The target was a TGS domain-containing protein, possibly just one domain of it, and the binder was an antibody Fv.

Target sequence: MRQSIFHFLDIIRTYSKVPGKKPEFNNPFALKKGTTVSEMARAVHKDFVEKFKYARVWRKDSLYQGQSVNRDFVLEDGDVVELHI

Starting Fv: VH: QVQLVQSGAEVKETGESLNISCKVSGNSSTVPYISWVRQMPGNGLEWMGRIDILDSDTNYRPSFQGHVTISADKSTSTAYLQWRSLKASDTAMYYCAREYTRRLSSNTLYDTLDIWGQGTMVTVSS VL: EIVMTQSPLTLPVTPGAPASISCRSSQSLVFSDGKNYLDWYLQKPGQSPQLLIYLASKRFSGVPDRFSGSGSGTDFTLKISRVEAEDVGVYYCMQNLELFDFGQGTRLEIK

Co-folded model of the target and the binder:
């Protein structure tokens, strides 16, 4: 397979949600497949990895409907992530 | 399944302190937020504020800020509403309610107050 | 804070007749997803509030189809096609766009 096709397939899009606010679906984070919650936290702000407490995740058609996850949780395409700092 | 069980009715005098509770019980993988709602006698519902039980992150309606304290104990899955010094105007029914957020579609997260506690009647006499 | 205004405040209804309750918000309840973040609750006598309608028009689980919600922006309506005795209580609209604000309530009474 061509290498350029693999590069497009390696990207996921995730969305941030501020606690108490609606999610931001218009401003996705473009991340590499296999990116963790803590790595997304760094992409949001450099200090968030250090301050990370936990995250809540909403994943379409899954059991993840606001469950708390730790820093090593692997994100998937379309995930909504609420970071608690 | 999930239930919100509130502490019993209270009869107090002005100037006394009070702490009422709302325990989340049952089998649930999530307890996102607990809201407190006041209903004064003969009046409507008033949202007071909410708390994330897991990290105690709290939002107050401005008119209640500094008037009451909302707190939580994550080890017991319990939220609290507290007064340092009760007033006669604090006489009301107090409800707790669960804010549950669902993903309804690829672009919609929706919050509901879907489960309510039974209420705690607080009566404050002079 | 979003001010929520209901009318009427008291609604006497003959059994079997339709009922209509109005709710107006001080600002639009439309989010960037195009949806209206308006809910309806019923508090029956001596009971805790219960959710009836969410997203302006969607019935919550177990809610009879005689209840319907409509409206957009700042103007919303709850309708009961045929009022039954068990429908007696106070109906509240609630904005769900920026935290929560309740309307003052509409007391439905059988006359």
């Amino acid at each position: 397979m061509r290498q350029s096709i693999f590069h497009f397939l390696d990207i996921i899009r995730t969305y941030s949600k501020v606690p108490g606010k609606k999610p931001e679906f218009n401003n996705p984070f473009a991340l590499k497949k296999g990116t963790t919650v803590s790595e997304m936290a760094r992409a949001v702000h450099k200090d968030f990895v250090e301050k990370f407490k936990y995250a809540r995740v909403w994943r379409k058609d899954s059991l993840y409907q606001g469950q708390s996850v730790n820093r090593d949780f692997v994100l998937e395409d379309g995930d909504v992530v609420e970071l608690h700092i | 399944q999930v239930q919100l069980v509130q502490s019993g009715a209270e009869v107090k005098e002005t100037g006394e302190s009070l702490n009422i509770s709302c325990k989340v019980s049952g089998n649930s993988s999530t307890v996102p937020y607990i809201s407190w709602v006041r209903q004064m006698p003969g009046n409507g519902l008033e949202w007071m504020g909410r708390i994330d039980i897991l990290d105690s992150d709290t939002n107050y309606r401005p008119s209640f800020q500094g008037h009451v304290t909302i707190s939580a104990d994550k080890s017991t899955s319990t939220a609290y509403l507290q007064w340092r010094s009760l007033k006669a105007s604090d006489t009301a029914m107090y409800y707790c309610a669960r804010e549950y957020t669902r993903r309804l579609s690829s672009n919609t997260l929706y919050d509901t107050l879907d489960i309510w506690g039974q209420g705690t009647m607080v009566t404050v006499s002079s | 804070e979003i001010v929520m205004t209901q009318s009427p405040l008291t609604l006497p209804v003959t059994p079997g007749a339709p009922a209509s309750i109005s709710c107006r918000s001080s600002q639009s309840l439309v989010f960037s997803d195009g949806k209206n973040y308006l809910d309806w609750y019923l508090q029956k006598p001596g009971q805790s509030p219960q959710l009836l309608i969410y997203l302006a028009s969607k019935r919550f689980s177990g809610v009879p189809d005689r209840f319907s919600g409509s409206g957009s922006g700042t103007d919303f309506t709850l309708k009961i096609s045929r009022v039954e005795a068990e429908d007696v209580g106070v109906y509240y609209c609630m904005q769900n766009l920026e935290l929560f604000d309740f309307g003052q309530g509409t007391r439905l009474e059988i006359k």

The target's site combined a strand surface carrying Y54, R56, W58, V80, E82 and H84 with loops bearing K22, P23, F25, K60 and Q65. Numbering runs sequentially along each chain, not by an antibody scheme. All structures and binding changes here were predicted by computer, and none was measured at the bench. Each variant was compared with the template, meaning the best design up to that point.

Heavy-chain Y110V came first, and in a word, its predicted effect was neutral. Neither side chain at this CDR-H3 position made lasting contact with the target, so there was little to lose directly. Heavy-chain D52 gave up its hydrogen bond to target H84 at no evident cost.

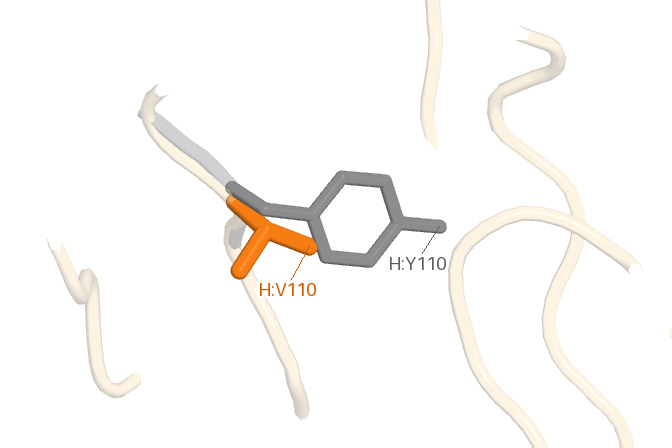
Heavy-chain Y110V, with no target residue near enough to draw; close-ups show old side chains in gray, new ones in orange and target residues in blue. Here and below, any dashes link polar atoms that lie close in one sampled model; the description keeps to bonds found in a majority of the models.

Edited by heavy-chain L54H + light-chain N96Y, the binder was predicted to bind less strongly. The CDR-H2 histidine lay against target Y54 as leucine had, and the CDR-L3 tyrosine kept the backbone hydrogen bond to target K22. The contacts didn't explain the drop, and neither swap could be singled out.

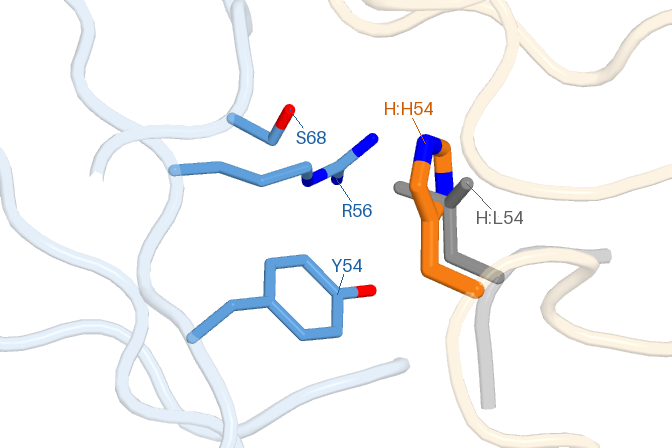
Heavy-chain L54H beside target Y54, R56 and S68.

With heavy-chain Y33S + D111N in place, the modelled target was engaged worse than by the template. Serine in CDR-H1 lost the tyrosine's hydrogen bond to target E82, while uncharged asparagine in CDR-H3 lost the salt bridge to target K22. Either loss could have mattered.

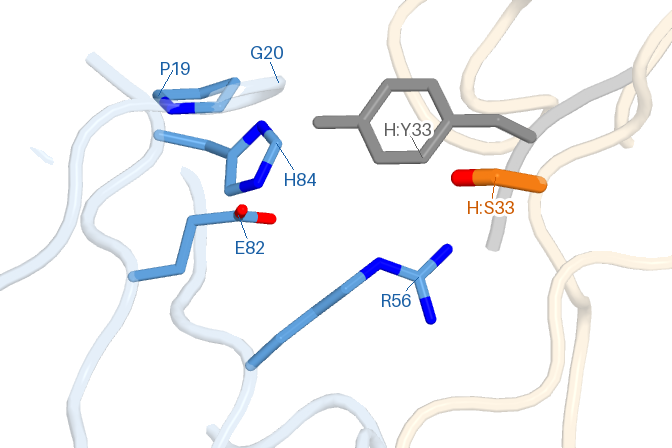
Heavy-chain Y33S with target P19, G20, R56, E82 and H84.

I'd sum up the prediction for heavy-chain N107F as neutral. The CDR-H3 asparagine already rested against target F25, and phenylalanine did the same. Pairing aromatic rings can be favorable, but it brought no evident advantage here.

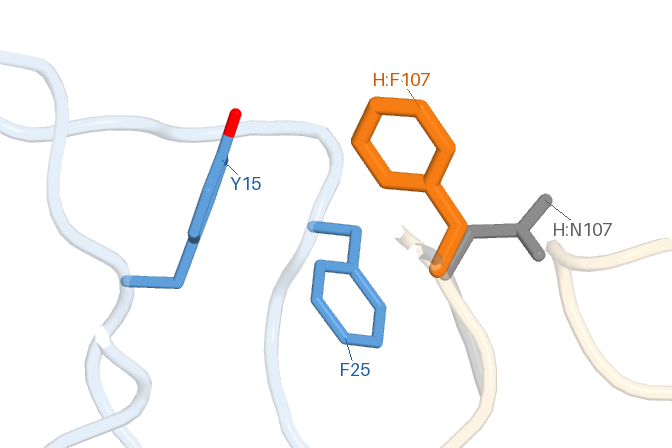
Heavy-chain N107F near target Y15 and F25.

Heavy-chain Y33R + R50S + S106T with light-chain Y37S gave weaker predicted binding. Heavy-chain R33 sat against target G20 instead of bonding to E82, S50 lost a faint contact with target P19 and G20, and T106 stayed peripheral. Light-chain S37 only grazed target K22, which also lost its bonds to heavy-chain D111 and light-chain N96. That loosened grip on the lysine was a plausible cause.

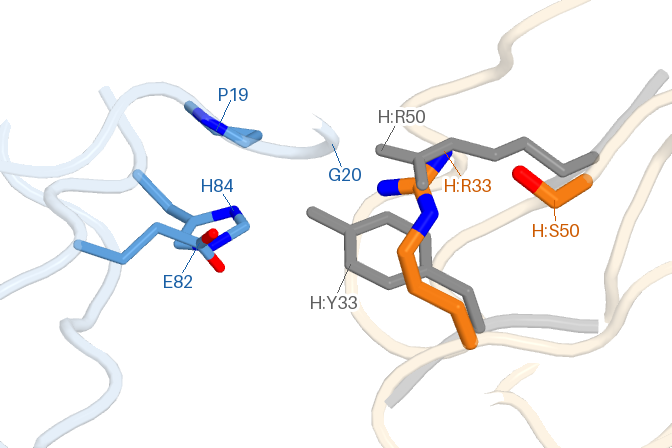
Heavy-chain Y33R + R50S with target P19, G20, E82 and H84.

Carrying heavy-chain L54Y + R103L + S105A and light-chain F31Y, the Fv engaged the target better than the template in the model. Heavy-chain Y54 stayed against the target's Y54. In CDR-H3, leucine traded arginine's hydrogen bonds to the target backbone at W58 and G78 for broad packing against F25, W58, R59, K60 and V80, while A105 gained a backbone hydrogen bond to target K60.

In CDR-L1, the new tyrosine kept the packing against target K22 and added hydrogen bonds to E24 and the backbone of K22 and P23. A nonpolar side chain in a largely greasy patch and a hydroxyl beside exposed backbone both made sense, though credit couldn't be divided. This variant became the template.

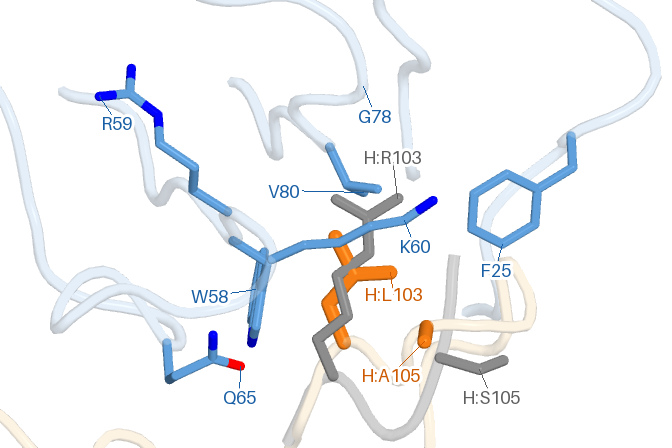
Heavy-chain R103L + S105A among target F25, W58, R59, K60, Q65, G78 and V80.

For heavy-chain Y33V, the one-word prediction was better. In this template the tyrosine had already lost its bond to target E82 and merely brushed its surroundings. Valine only skimmed target R56, but heavy-chain V31 gained a backbone hydrogen bond to that arginine, and heavy-chain D52 bonded to target Y54 again. Removing an underused ring may have let the loops settle. The swap was carried forward.

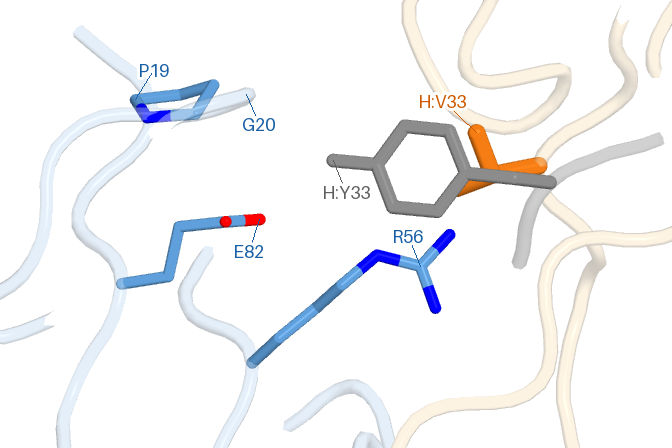
Heavy-chain Y33V with target P19, G20, R56 and E82.

Given heavy-chain S29G + D57E + N107Y + L109I, the binder was expected to bind far less strongly. G29 remained marginal, and E57 actually gained contacts with target P19 and H84. In CDR-H3, however, Y107 lost the hydrogen bond to target K60, I109 touched target V80 instead of K17, and backbone bonds to target W58 and K60 disappeared. A disturbed CDR-H3 seemed likely, though no single swap could be blamed.

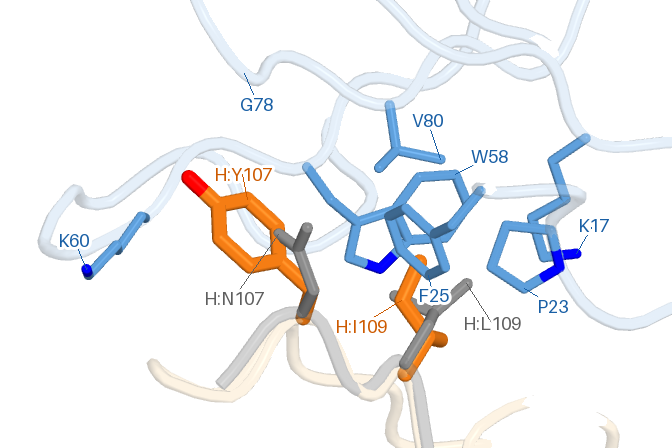
Heavy-chain L109I + N107Y with target K17, P23, F25, W58, K60 and V80.

With heavy-chain S29R + R50G + R102Y + L109E, predicted engagement was far worse than the template's. The complex couldn't be modelled reliably, so there were no new contacts to read. R102 had lain against target Q65, and L109 against target K17, P23 and W58. Putting a carboxylate into that mostly nonpolar spot was my main suspect, but only a suspect.

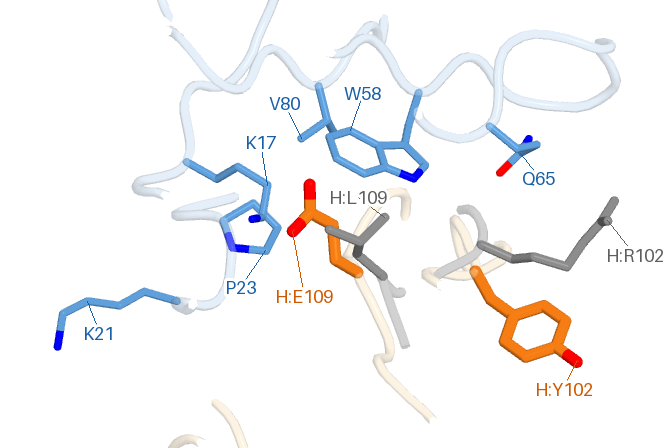
Heavy-chain L109E + R102Y, laid onto the template's pose, with target K17, P23, W58, Q65 and V80.

Heavy-chain S29R + light-chain L97I was, in a word, neutral in the prediction. Serine had hovered near target Q67, whereas arginine reached target L63 and Y64. Light-chain position 97 stayed at the fringe of target K22. The extra contact brought no net gain, and it suggested that S29R alone hadn't caused the previous collapse.

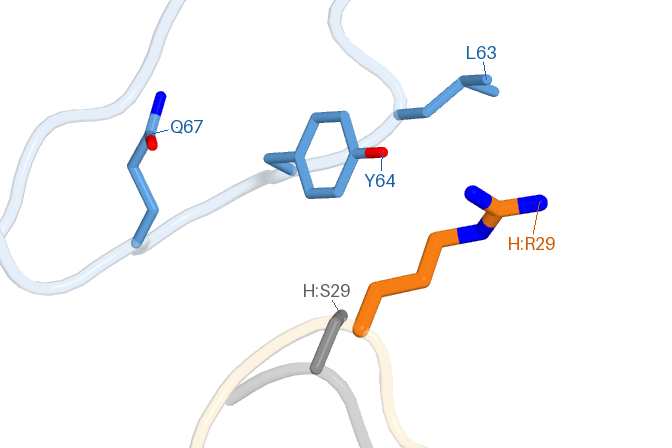
Heavy-chain S29R near target L63, Y64 and Q67.

After heavy-chain A105R + light-chain L99P, the binder was predicted to bind about as strongly as before. Arginine kept the backbone bond to target K60 and added a salt bridge to D61. Meanwhile, the CDR-L3 proline lost contact with target G20, and heavy-chain D111 lost its salt bridge to target K22. Gains and losses may have cancelled.

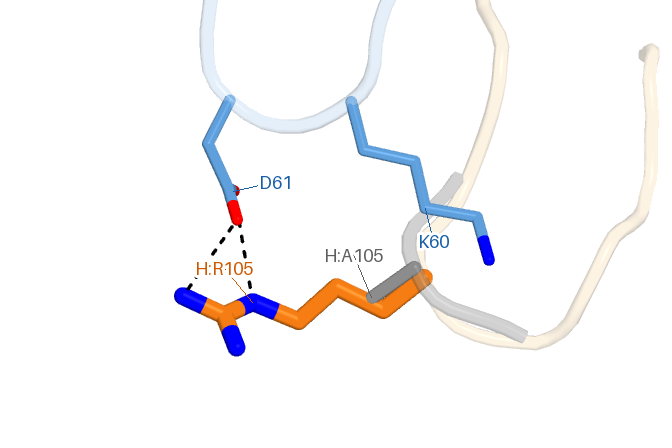
Heavy-chain A105R beside target K60 and D61.

With light-chain Y37I in place, the modelled Fv held the target worse than the template did. The CDR-L1 tyrosine had lain against target K22, which isoleucine hardly reached. An aromatic face suits both a lysine's hydrocarbon stem and its positive charge, and this lone swap suggested that the support mattered, as Y37S had hinted.

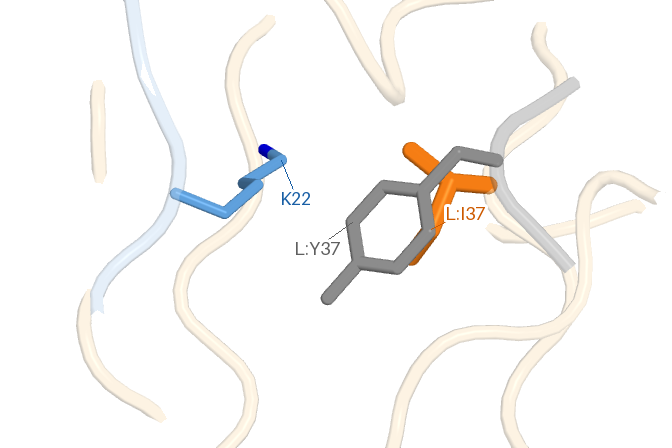
Light-chain Y37I beside target K22.

My word for the computed effect of heavy-chain L109W would be neutral. Tryptophan kept leucine's contacts with target K17, P23 and W58 and extended to F25. However, heavy-chain T101 and A105 lost their backbone bonds to target W58 and K60, although T101 bonded to W58 in another way. Fitting the larger ring may have cost as much as it earned.

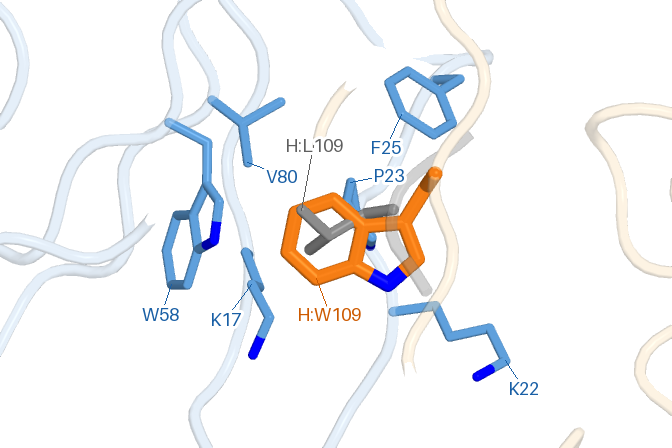
Heavy-chain L109W among target K17, K22, P23, F25, W58 and V80.

Edited by heavy-chain L109W + Y110V together, the binder was predicted to bind far more strongly. Tryptophan met the same target residues as it had alone, and valine still had no lasting target contact, so the contacts didn't explain the jump. L109W had been neutral on this template, and Y110V on the starting design. Perhaps a smaller neighbor let CDR-H3 seat the tryptophan with less strain. The pair went into the template.

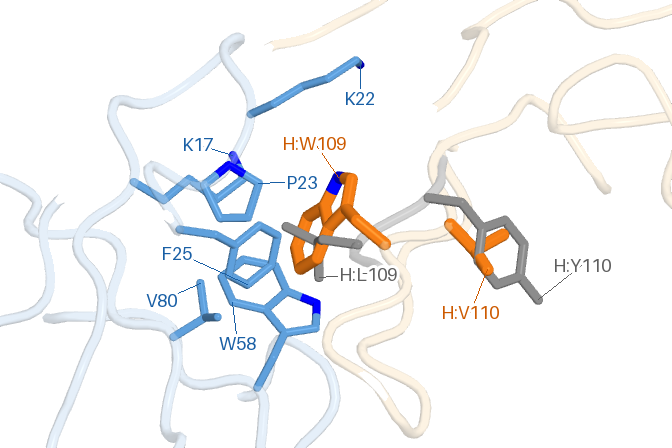
Heavy-chain L109W + Y110V with target K17, K22, P23, F25, W58 and V80.

With heavy-chain L103F, the target was engaged worse than by the template, according to the prediction. Phenylalanine kept leucine's contacts with target F25, K60 and V80 but lost W58, and heavy-chain N107 came away from target F25. The rigid ring probably fitted this patch less well than a branched aliphatic side chain.

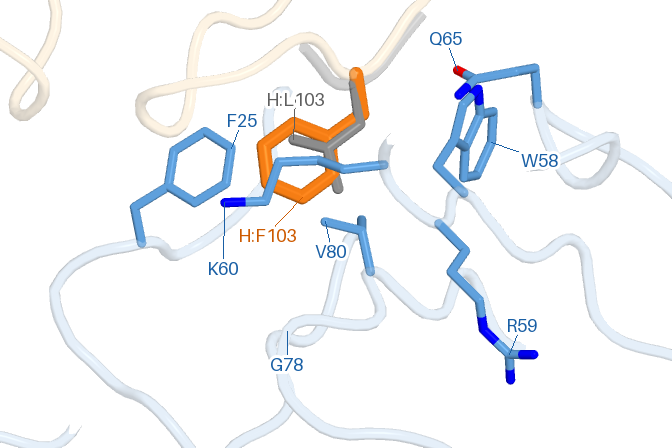
Heavy-chain L103F among target F25, W58, R59, K60, Q65, G78 and V80.

The best design overall carried heavy-chain Y33V + L54Y + R103L + S105A + L109W + Y110V and light-chain F31Y. Its interface was modelled with confidence, and its predicted binding was far better than the starting design's.

Final Fv: VH: QVQLVQSGAEVKETGESLNISCKVSGNSSTVPVISWVRQMPGNGLEWMGRIDIYDSDTNYRPSFQGHVTISADKSTSTAYLQWRSLKASDTAMYYCAREYTRLLASNTWVDTLDIWGQGTMVTVSS VL: EIVMTQSPLTLPVTPGAPASISCRSSQSLVYSDGKNYLDWYLQKPGQSPQLLIYLASKRFSGVPDRFSGSGSGTDFTLKISRVEAEDVGVYYCMQNLELFDFGQGTRLEIK

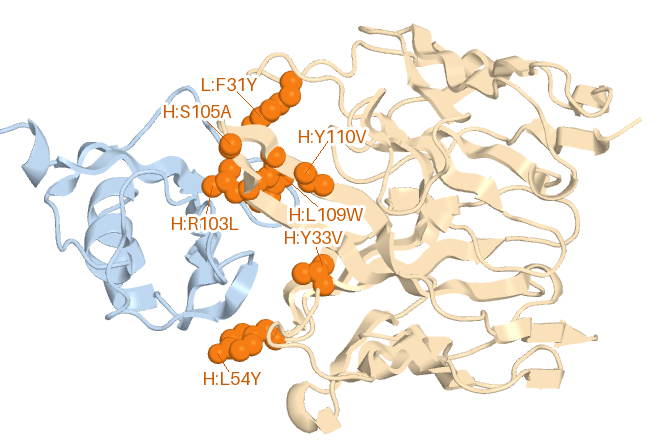
The whole final complex, with the target in pale blue, the binder in pale orange and side chains that differ from the start as orange spheres.

Overall, the predictions favored nonpolar CDR-H3 side chains over the target's P23, F25, W58 and V80. That meant leucine rather than phenylalanine at heavy-chain 103, and tryptophan at 109 provided valine sat at 110. They also favored surrounding target K22 with light-chain Y31 and Y37, the backbone of light-chain N96 and the negative charge of heavy-chain D111, though one variant lost that salt bridge without net harm.

Along the strands, the favored arrangement had heavy-chain D52 paired with target R56, heavy-chain Y54 and D55 against target Y54, and a compact valine at heavy-chain 33. Extra contacts from arginine at heavy-chain 29 or 105 brought no net predicted benefit. The clearest things to avoid were removing the ring at light-chain 37 and adding one at heavy-chain 103. Isoleucine and glutamate at heavy-chain 109 also looked risky, though both appeared only alongside other swaps.